A tyrosine on one strand of the target sat at the heart of this site, with nanobody side chains from two different loops gathered around its ring. The target was a pentapeptide repeat-containing protein from Eubacteriales, possibly a single domain of it. All the structures and verdicts here were computed, and none was measured in an experiment.

The target sequence was: MRMFEQEEYDGQDFAGLKEPEQQVEELKFHDCRFDGGDFSESVFKNCSFEKCRFTGARLGACRFEHCSIVNCTFQYAGLFAAVFEECKLTGTVFVGANTASIQIIGGDWSYTDLREMDFYKMELENINFRGADLNRAKLEKCRIKNCDFEGAMISGASFRQSDLRDSNLGATDILGADFRGARIDVQQAIDMARALGAKFEP

The starting nanobody was: EVQLVESGGGLVQPGGSLRLSCAASGYSVSSNLMGWYRQAPGKGREFVAAIFVFGFTYYADSVKGRFTISRDNSKNTVYLQMNSLRAEDTAVYYCAALGDGLDDVDYWGQGTQVTVSS

Backbone model:
């Protein structure tokens, strides 16, 4: 018997549910609780999660492909080697989650709580980070291409030795972050000069 | 019917503090995106702060470090703690119930006046 026989679930308590290595497609969950669950190595395709809780869930090596994960929490979740491909994460929080070796492939991560997350050596391309909280995040030795950080919080973040060319740093606290050894483009150099109080007049 | 009722406005000296409250009815503040906006005389309405369903908060640059948005679910109320107030903070402050994003306001309160003057 399939655990999810319905296409939509509202207000359901699935705490402690163990469904590792499953393929889950085109399901909608609203205000559902998955706390302490085990979905390790499962694949979620075209699913929708709104206002859902994954507190302390085991999500190691899981994949979310083309999912909407809006206003959810992964607080304290195990997301080691998890993959988020072309997902929408707006309003979702990752405080205290284990995100080692996570992969993010495109998608909308605007207004997401990513404080202190470690992105070391990651490839980050075509990602919307507008308004995200990246305070004290480690984005060191990353390849960061065509990403939008407009209005993101980056105080205390490190971009040391990262390639940032072709990404937008508009409306960020550039002076509050560390860019030593970073590769930057002309617009970013202008942004940095202006943050220091200089006038760039080509 | 959704109602958002602001209170706590008033006259305060520069450097002072005020706490605004927004009591909601017909709408759950704990389950939805809530925000504060303000409108100074002769200006458009501008974003101040928002609180998301699981506690993520976002602030306009002009108020970061001075203002704190919070909520009390037992009272179905959203707060704006305003510290280190400046003359340029003078405005009518509006509570807002937001849809999917900060540009998508579903319901507005009637507003409360905050005046910062020596």

Residues were numbered sequentially along each chain, with no antibody numbering scheme. That tyrosine was the target's Tyr111, and against it lay the binder's Phe52, Phe56 and Tyr58 from CDR2 and Leu102 from CDR3. Nearby, the binder's Val53 and Phe54 rested on target loops carrying Lys51 and Asn71, while Ser31 and Asn32 of CDR1 hydrogen-bonded to that lysine. Each mutant was built on the current lead, the best design so far, and compared with it.

We began with F52L/Y58F, which was strongly disfavored by the calculation. In the starting design, Phe52 lay against the target's Gly91 and Tyr111. Tyr58 touched the target's Tyr111, Gly131 and Met153 and hydrogen-bonded to the backbone of Gly151. The mutant gave up a flat ring at one position and a hydroxyl at the other, and it could not be placed reliably on the target. Either loss could have been responsible.

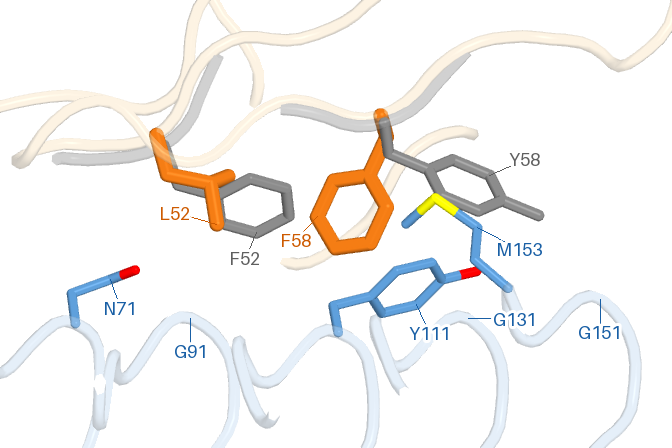
F52L/Y58F laid onto the earlier pose near Gly91, Tyr111 and Gly151, with old side chains in gray, new ones in orange and target residues in blue. Each close-up shows one of several predicted models, with close polar atoms joined by dashes; some don't hold up in repeat predictions, and the text doesn't count them.

Y59I was predicted to be neutral. Although this CDR2 position neighbors Tyr58, neither tyrosine nor isoleucine made lasting contact with the target, which probably explained the indifference. The starting design remained the current lead.

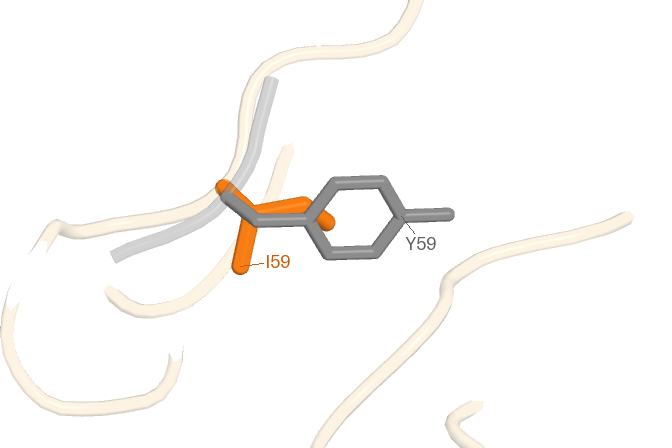
Y59I, with no target residue close enough to be drawn.

F56N/D100E was predicted to stabilize the complex. Phe56 had spread across the target's Tyr111, Thr112, Asp113, Asp133 and Met153, putting a nonpolar ring beside two carboxylates. The smaller, polar Asn56 hydrogen-bonded to the backbone of Gly91 and Tyr111 and lay against Val93 and Asp113.

In CDR3, Asp100 had had no stable partner. Glutamate, one methylene longer, touched the target's Val70 and formed a salt bridge with Lys88, though it also came near the like-charged Glu50. Both changes made chemical sense, but their shares of the gain could not be separated. This mutant became the current lead.

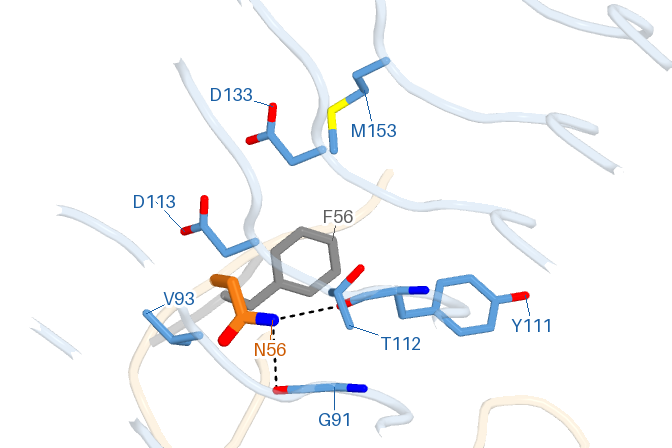
F56N beside the target's Gly91, Val93, Tyr111 and Asp113.

Next came F52Y/L102D, which was expected to hurt badly. Tyr52 still met the target's Gly91 and Tyr111, but Asp102 failed to keep the leucine's contact with Tyr111, and the binder shifted. Its Val53 left Asn71, Asn56 lost the hydrogen bond to Tyr111, and Tyr58 left Gly131. An extra hydroxyl and a new charge had arrived together, so this mutant could not tell us which caused the trouble.

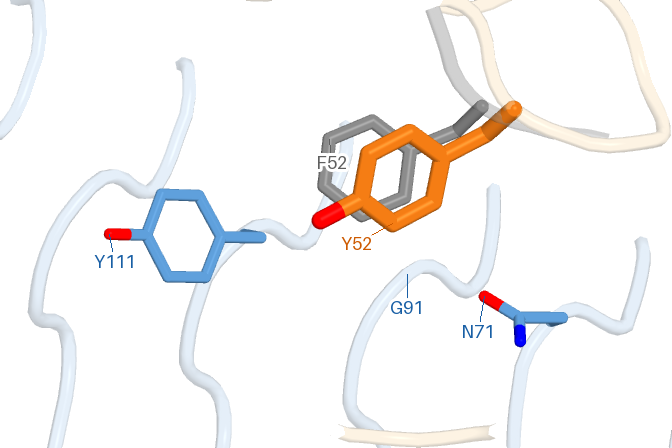
F52Y with the target's Asn71, Gly91 and Tyr111.

For F54H/N56G, the prediction was strongly deleterious, and no dependable binding mode emerged. The binder's Phe54 had bridged two target loops, one running from Lys51 to Arg53 and the other from Asn71 to Thr73. Histidine offered that surface a smaller, more polar ring, while glycine removed the Asn56 amide and its hydrogen bonds. Two attachment points had presumably weakened at once.

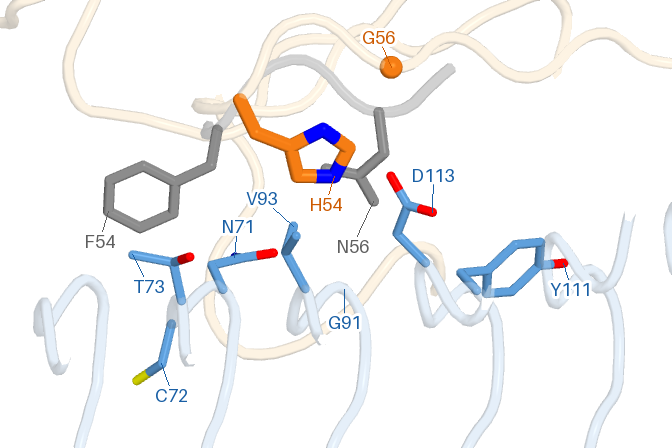
F54H/N56G near the target's Asn71, Thr73, Gly91 and Tyr111.

S31T/Y58L was heavily disfavored too, and its position on the target was uncertain. Ser31 had bonded to the target's Lys51 through its backbone, which threonine could in principle also do. Leucine, however, had neither the reach nor the flat face with which Tyr58 met Tyr111 and Gly131. That made Y58L the likelier suspect, without clearing S31T.

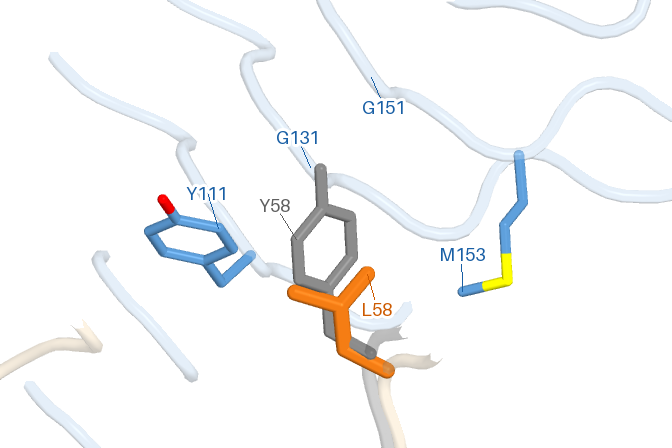
Y58L with the target's Tyr111, Gly131, Gly151 and Met153.

The single change E100Y was predicted to destabilize the complex. The new tyrosine rested against the target's Glu50 and removed the meeting of like charges, but the salt bridge to Lys88 and the contact with Val70 disappeared. Those interactions were apparently worth more than relief from the repulsion, and Glu100 stayed.

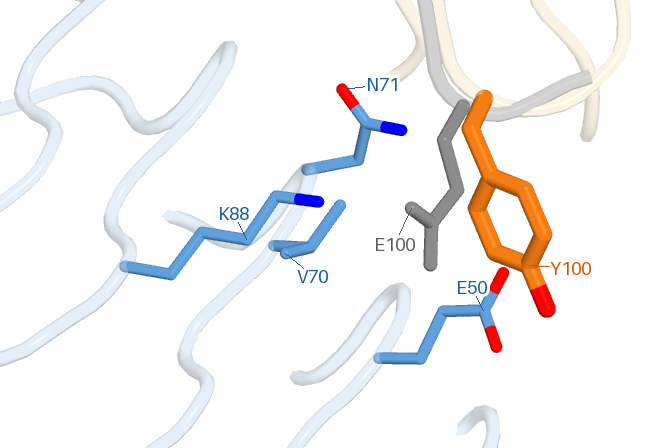
E100Y among the target's Glu50, Val70, Asn71 and Lys88.

S31H/F54E was expected to hurt severely. One might imagine a glutamate pairing with the target's Lys51 or Arg53, yet the calculation found no convincing arrangement. A carboxylate was probably a poor substitute for the broad surface of Phe54, although the bulkier histidine could also have disturbed the CDR1 backbone bond to Lys51.

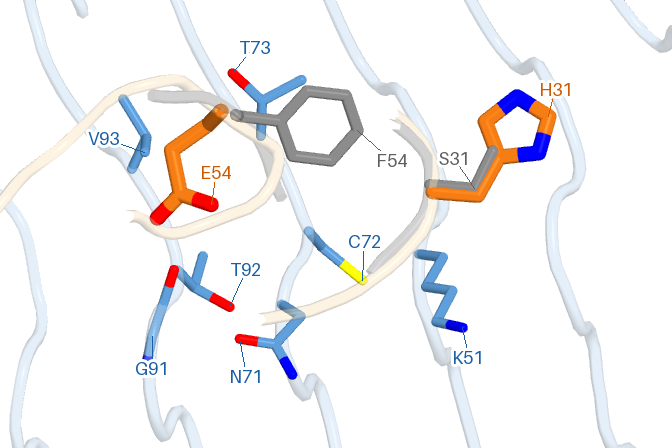
S31H/F54E laid onto the earlier pose near the target's Lys51, Asn71 and Thr73.

With F54I/T57L, the calculation again came down hard against the mutant and could not settle on a pose. The binder's Thr57 had only grazed the target's Met153, so it had little direct contact to lose. Isoleucine kept position 54 hydrophobic but replaced a flat ring with a branched chain. Shape may therefore have mattered there, though Leu57 could have contributed.

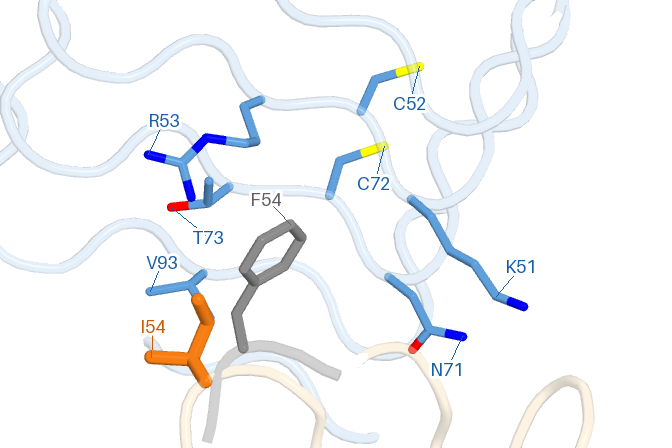
F54I facing the target's Lys51, Arg53, Asn71 and Thr73.

Y58V, on its own, was predicted to be deleterious. Valine still touched the target's Tyr111 but no longer reached Gly131. A glycine leaves its backbone exposed for a ring to lie on, and the short valine apparently could not span both residues as tyrosine had.

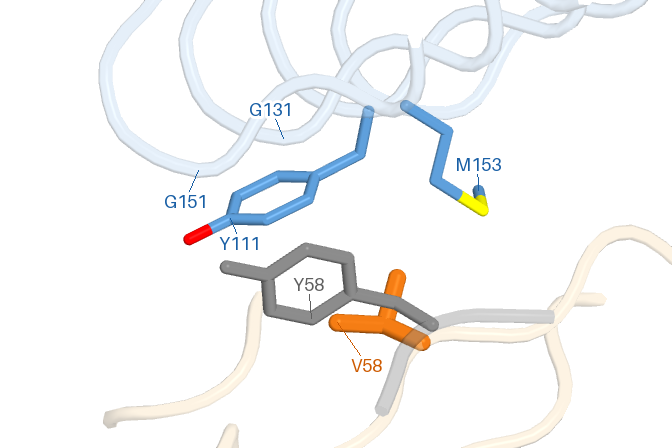
Y58V beside the target's Tyr111, Gly131, Gly151 and Met153.

F54R/N56R was predicted to destabilize the complex greatly, leaving no trustworthy pose. An arginine replacing Phe54 would bring positive charge toward the target's Lys51 and Arg53. One replacing Asn56 might find the target's Asp113, but was probably too long to reproduce the close backbone bonds of the amide.

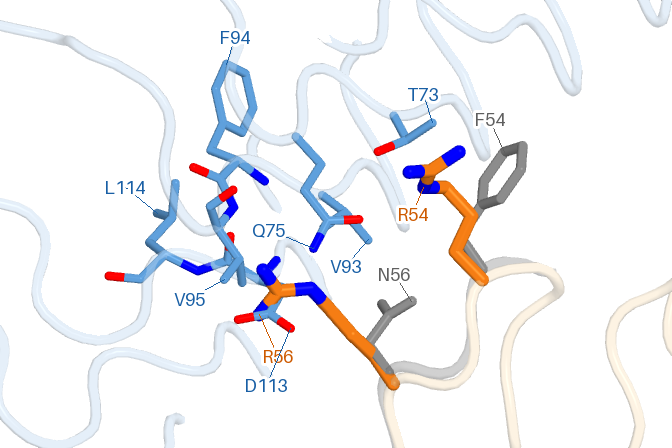
F54R/N56R laid onto the earlier pose near the target's Thr73, Val93 and Asp113.

Then came T57S/L102R, which was sharply disfavored and could not be positioned with confidence. Serine trimmed just a methyl group from a residue at the fringe of the target's Met153. Arginine was the more drastic change, putting a long, charged chain where Leu102 had made a nonpolar contact with Tyr111. It was the more plausible cause, but was never tested alone.

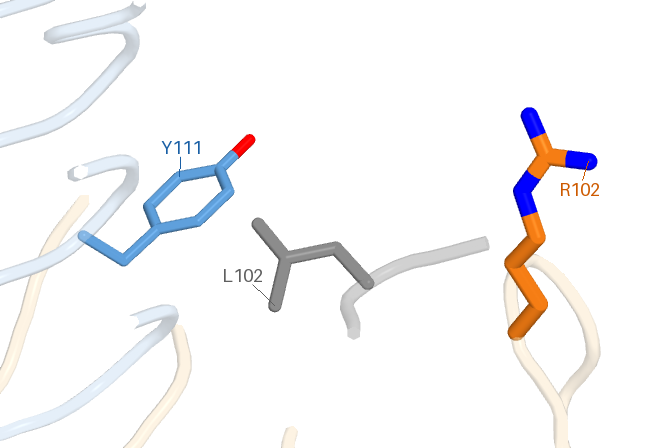
L102R laid onto the earlier pose beside the target's Tyr111.

The pair F54T/N56P was predicted to be highly deleterious, again without a reliable placement. Threonine was probably too small to cover the two target loops beneath Phe54. Proline removed the amide that had bonded to the target's Gly91 and Tyr111, and it may also have strained the CDR2 turn.

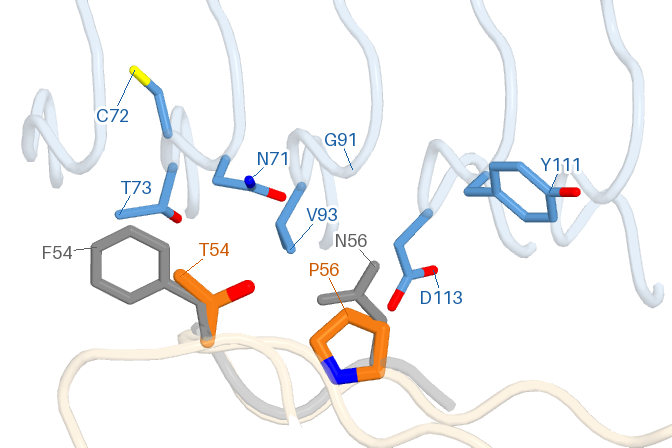
F54T/N56P laid onto the earlier pose near the target's Asn71, Thr73, Gly91 and Tyr111.

Y59I/D106K was favored by the calculation and became the current lead. Neither position held a steady contact with the target, before or after, so the contacts did not explain the gain. Y59I had been neutral in the starting design, which hinted at an indirect effect of the charge reversal in CDR3, but D106K was not examined separately.

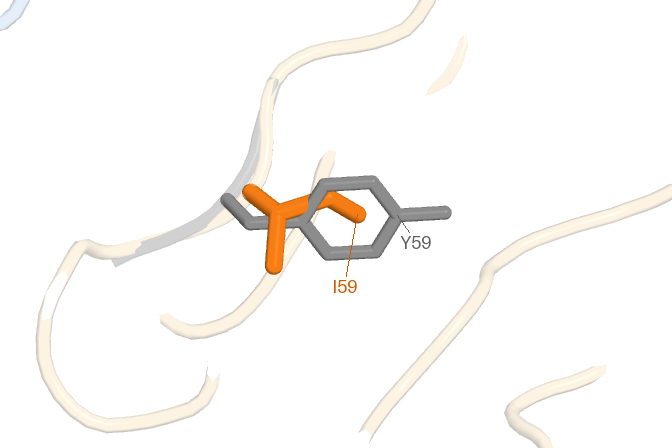
Y59I, with no target residue near enough to appear.

L102P was expected to help. Proline kept the leucine's contact with the target's Tyr111, and the interface improved around it. The binder's Asp103 gained a salt bridge to Arg130, Tyr58 picked up Met153 again, and Glu100 was no longer close to the target's Glu50. Proline rings sit well against aromatic faces and restrict the backbone, so this one may have held CDR3 in a better shape. We carried the change forward.

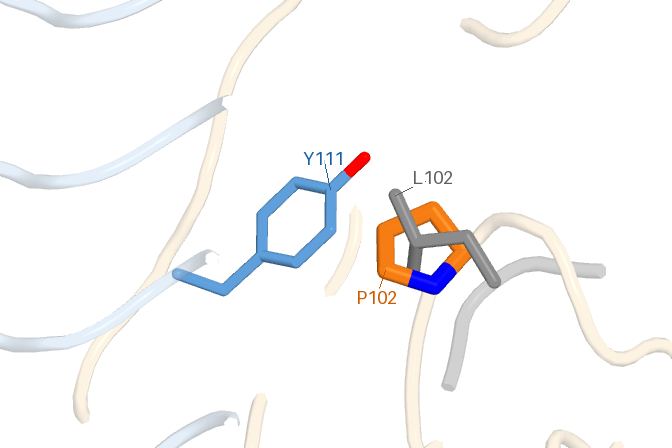
L102P next to the target's Tyr111.

F54Q/I59D was predicted to be deleterious. Gln54 hydrogen-bonded to the backbone of the target's Asn71 and touched Cys72, Thr73 and Val93, but it let go of the loop from Lys51 to Arg53. Asp59 merely brushed Met153. Elsewhere, the binder's Val53 gained contact with Asn71, while Leu33 left that residue, Asn32 lost its bond to Lys51, and Glu100 left Val70. The new hydrogen bond seemed not to repay these losses, though the two changes could not be judged apart.

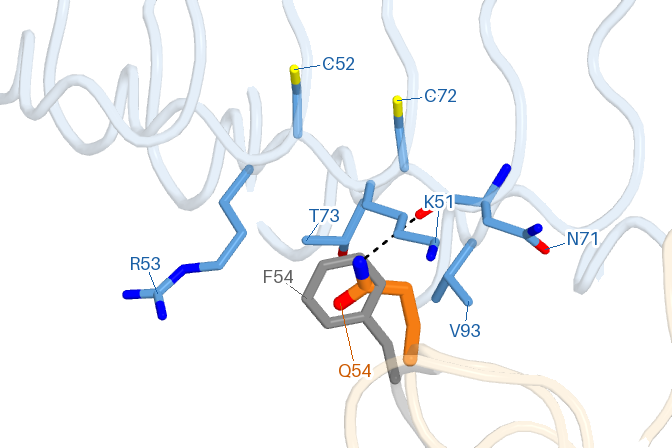
F54Q with the target's Lys51, Arg53, Asn71, Thr73 and Val93.

V53D/T57V was strongly disfavored by the calculation. Asp53 kept the valine's contact with the target's Lys51 and even added a salt bridge, while Val57 skimmed Met153 just as threonine had. The contacts offered no clear explanation. Perhaps stripping water from the carboxylate cost more than the ion pair returned, or perhaps Val57 unsettled the loop.

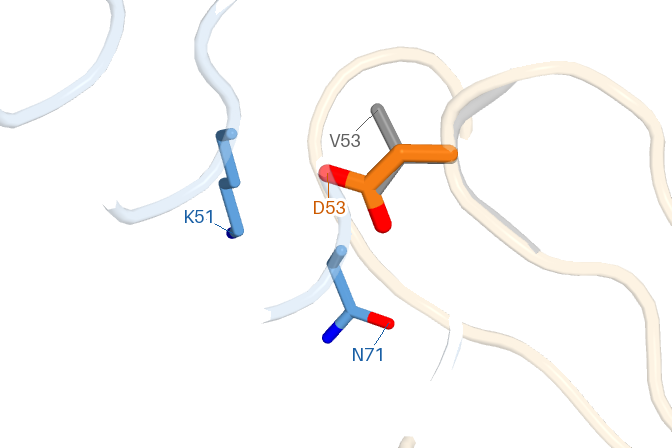
V53D near the target's Lys51 and Asn71.

F52Y, this time alone, was predicted to destabilize the complex substantially. The ring stayed on the target's Gly91 and Tyr111 and now also touched Asn71. However, the binder's Tyr58 lost its hydrogen bond to Gly151, and Asp103 lost its salt bridge to Arg130. The added hydroxyl apparently did not fit without displacing other contacts. This also meant that F52Y might account for the earlier F52Y/L102D result without any help from the aspartate.

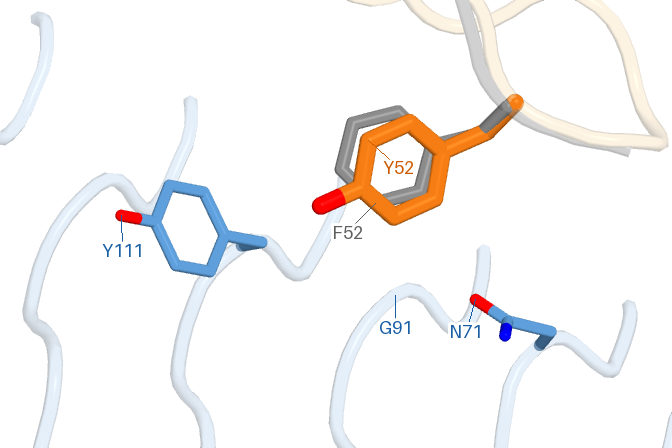
F52Y among the target's Asn71, Gly91 and Tyr111.

The best design overall therefore carried F56N/Y59I/D100E/L102P/D106K. It was strongly favored over the starting nanobody, and its interface was modelled with confidence.

Its sequence was: EVQLVESGGGLVQPGGSLRLSCAASGYSVSSNLMGWYRQAPGKGREFVAAIFVFGNTYIADSVKGRFTISRDNSKNTVYLQMNSLRAEDTAVYYCAALGEGPDDVKYWGQGTQVTVSS

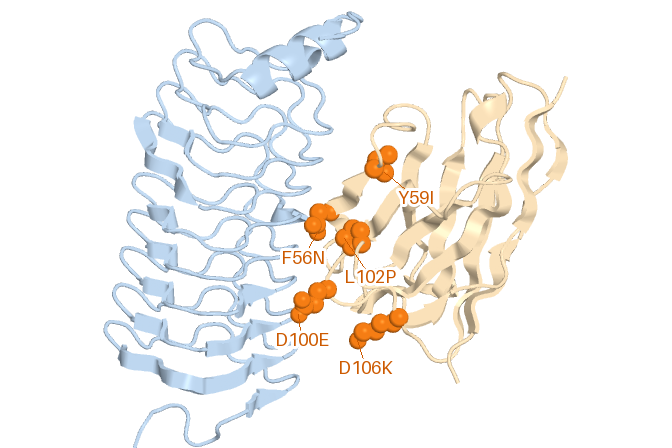
The whole final complex, with the target in pale blue, the binder in pale orange and side chains that differ from the start as orange spheres.

So what did this target want? The predictions favored a core of aromatic rings in CDR2. Phe52 lay on the target's Gly91 and Tyr111, Phe54 bridged the Lys51 and Asn71 loops, and Tyr58 covered Tyr111, Gly131 and Met153 while bonding to the Gly151 backbone. Single changes supported the choices at 52 and 58. Every mutant that replaced Phe54 was disfavored as well, though each carried a second change.

Around those rings, the favored design had a nonpolar valine at 53, a small amide at 56 to bond to the Gly91 backbone, and a proline at 102 against Tyr111. Acidic side chains at 100 and 103 paired with the target's Lys88 and Arg130, and CDR1 held Lys51 through Ser31 and Asn32. Ile59 and Lys106 were retained without any evident role at the interface.

The predictions argued against adding a hydroxyl at 52, shortening 58 or trading away the charge at 100. Less certainly, because the evidence came from paired changes, they also discouraged replacing Phe54 or Asn56 and putting a charge at 53 or 102. Above all, a new contact was expected to help only when the rest of the interface could stay intact around it.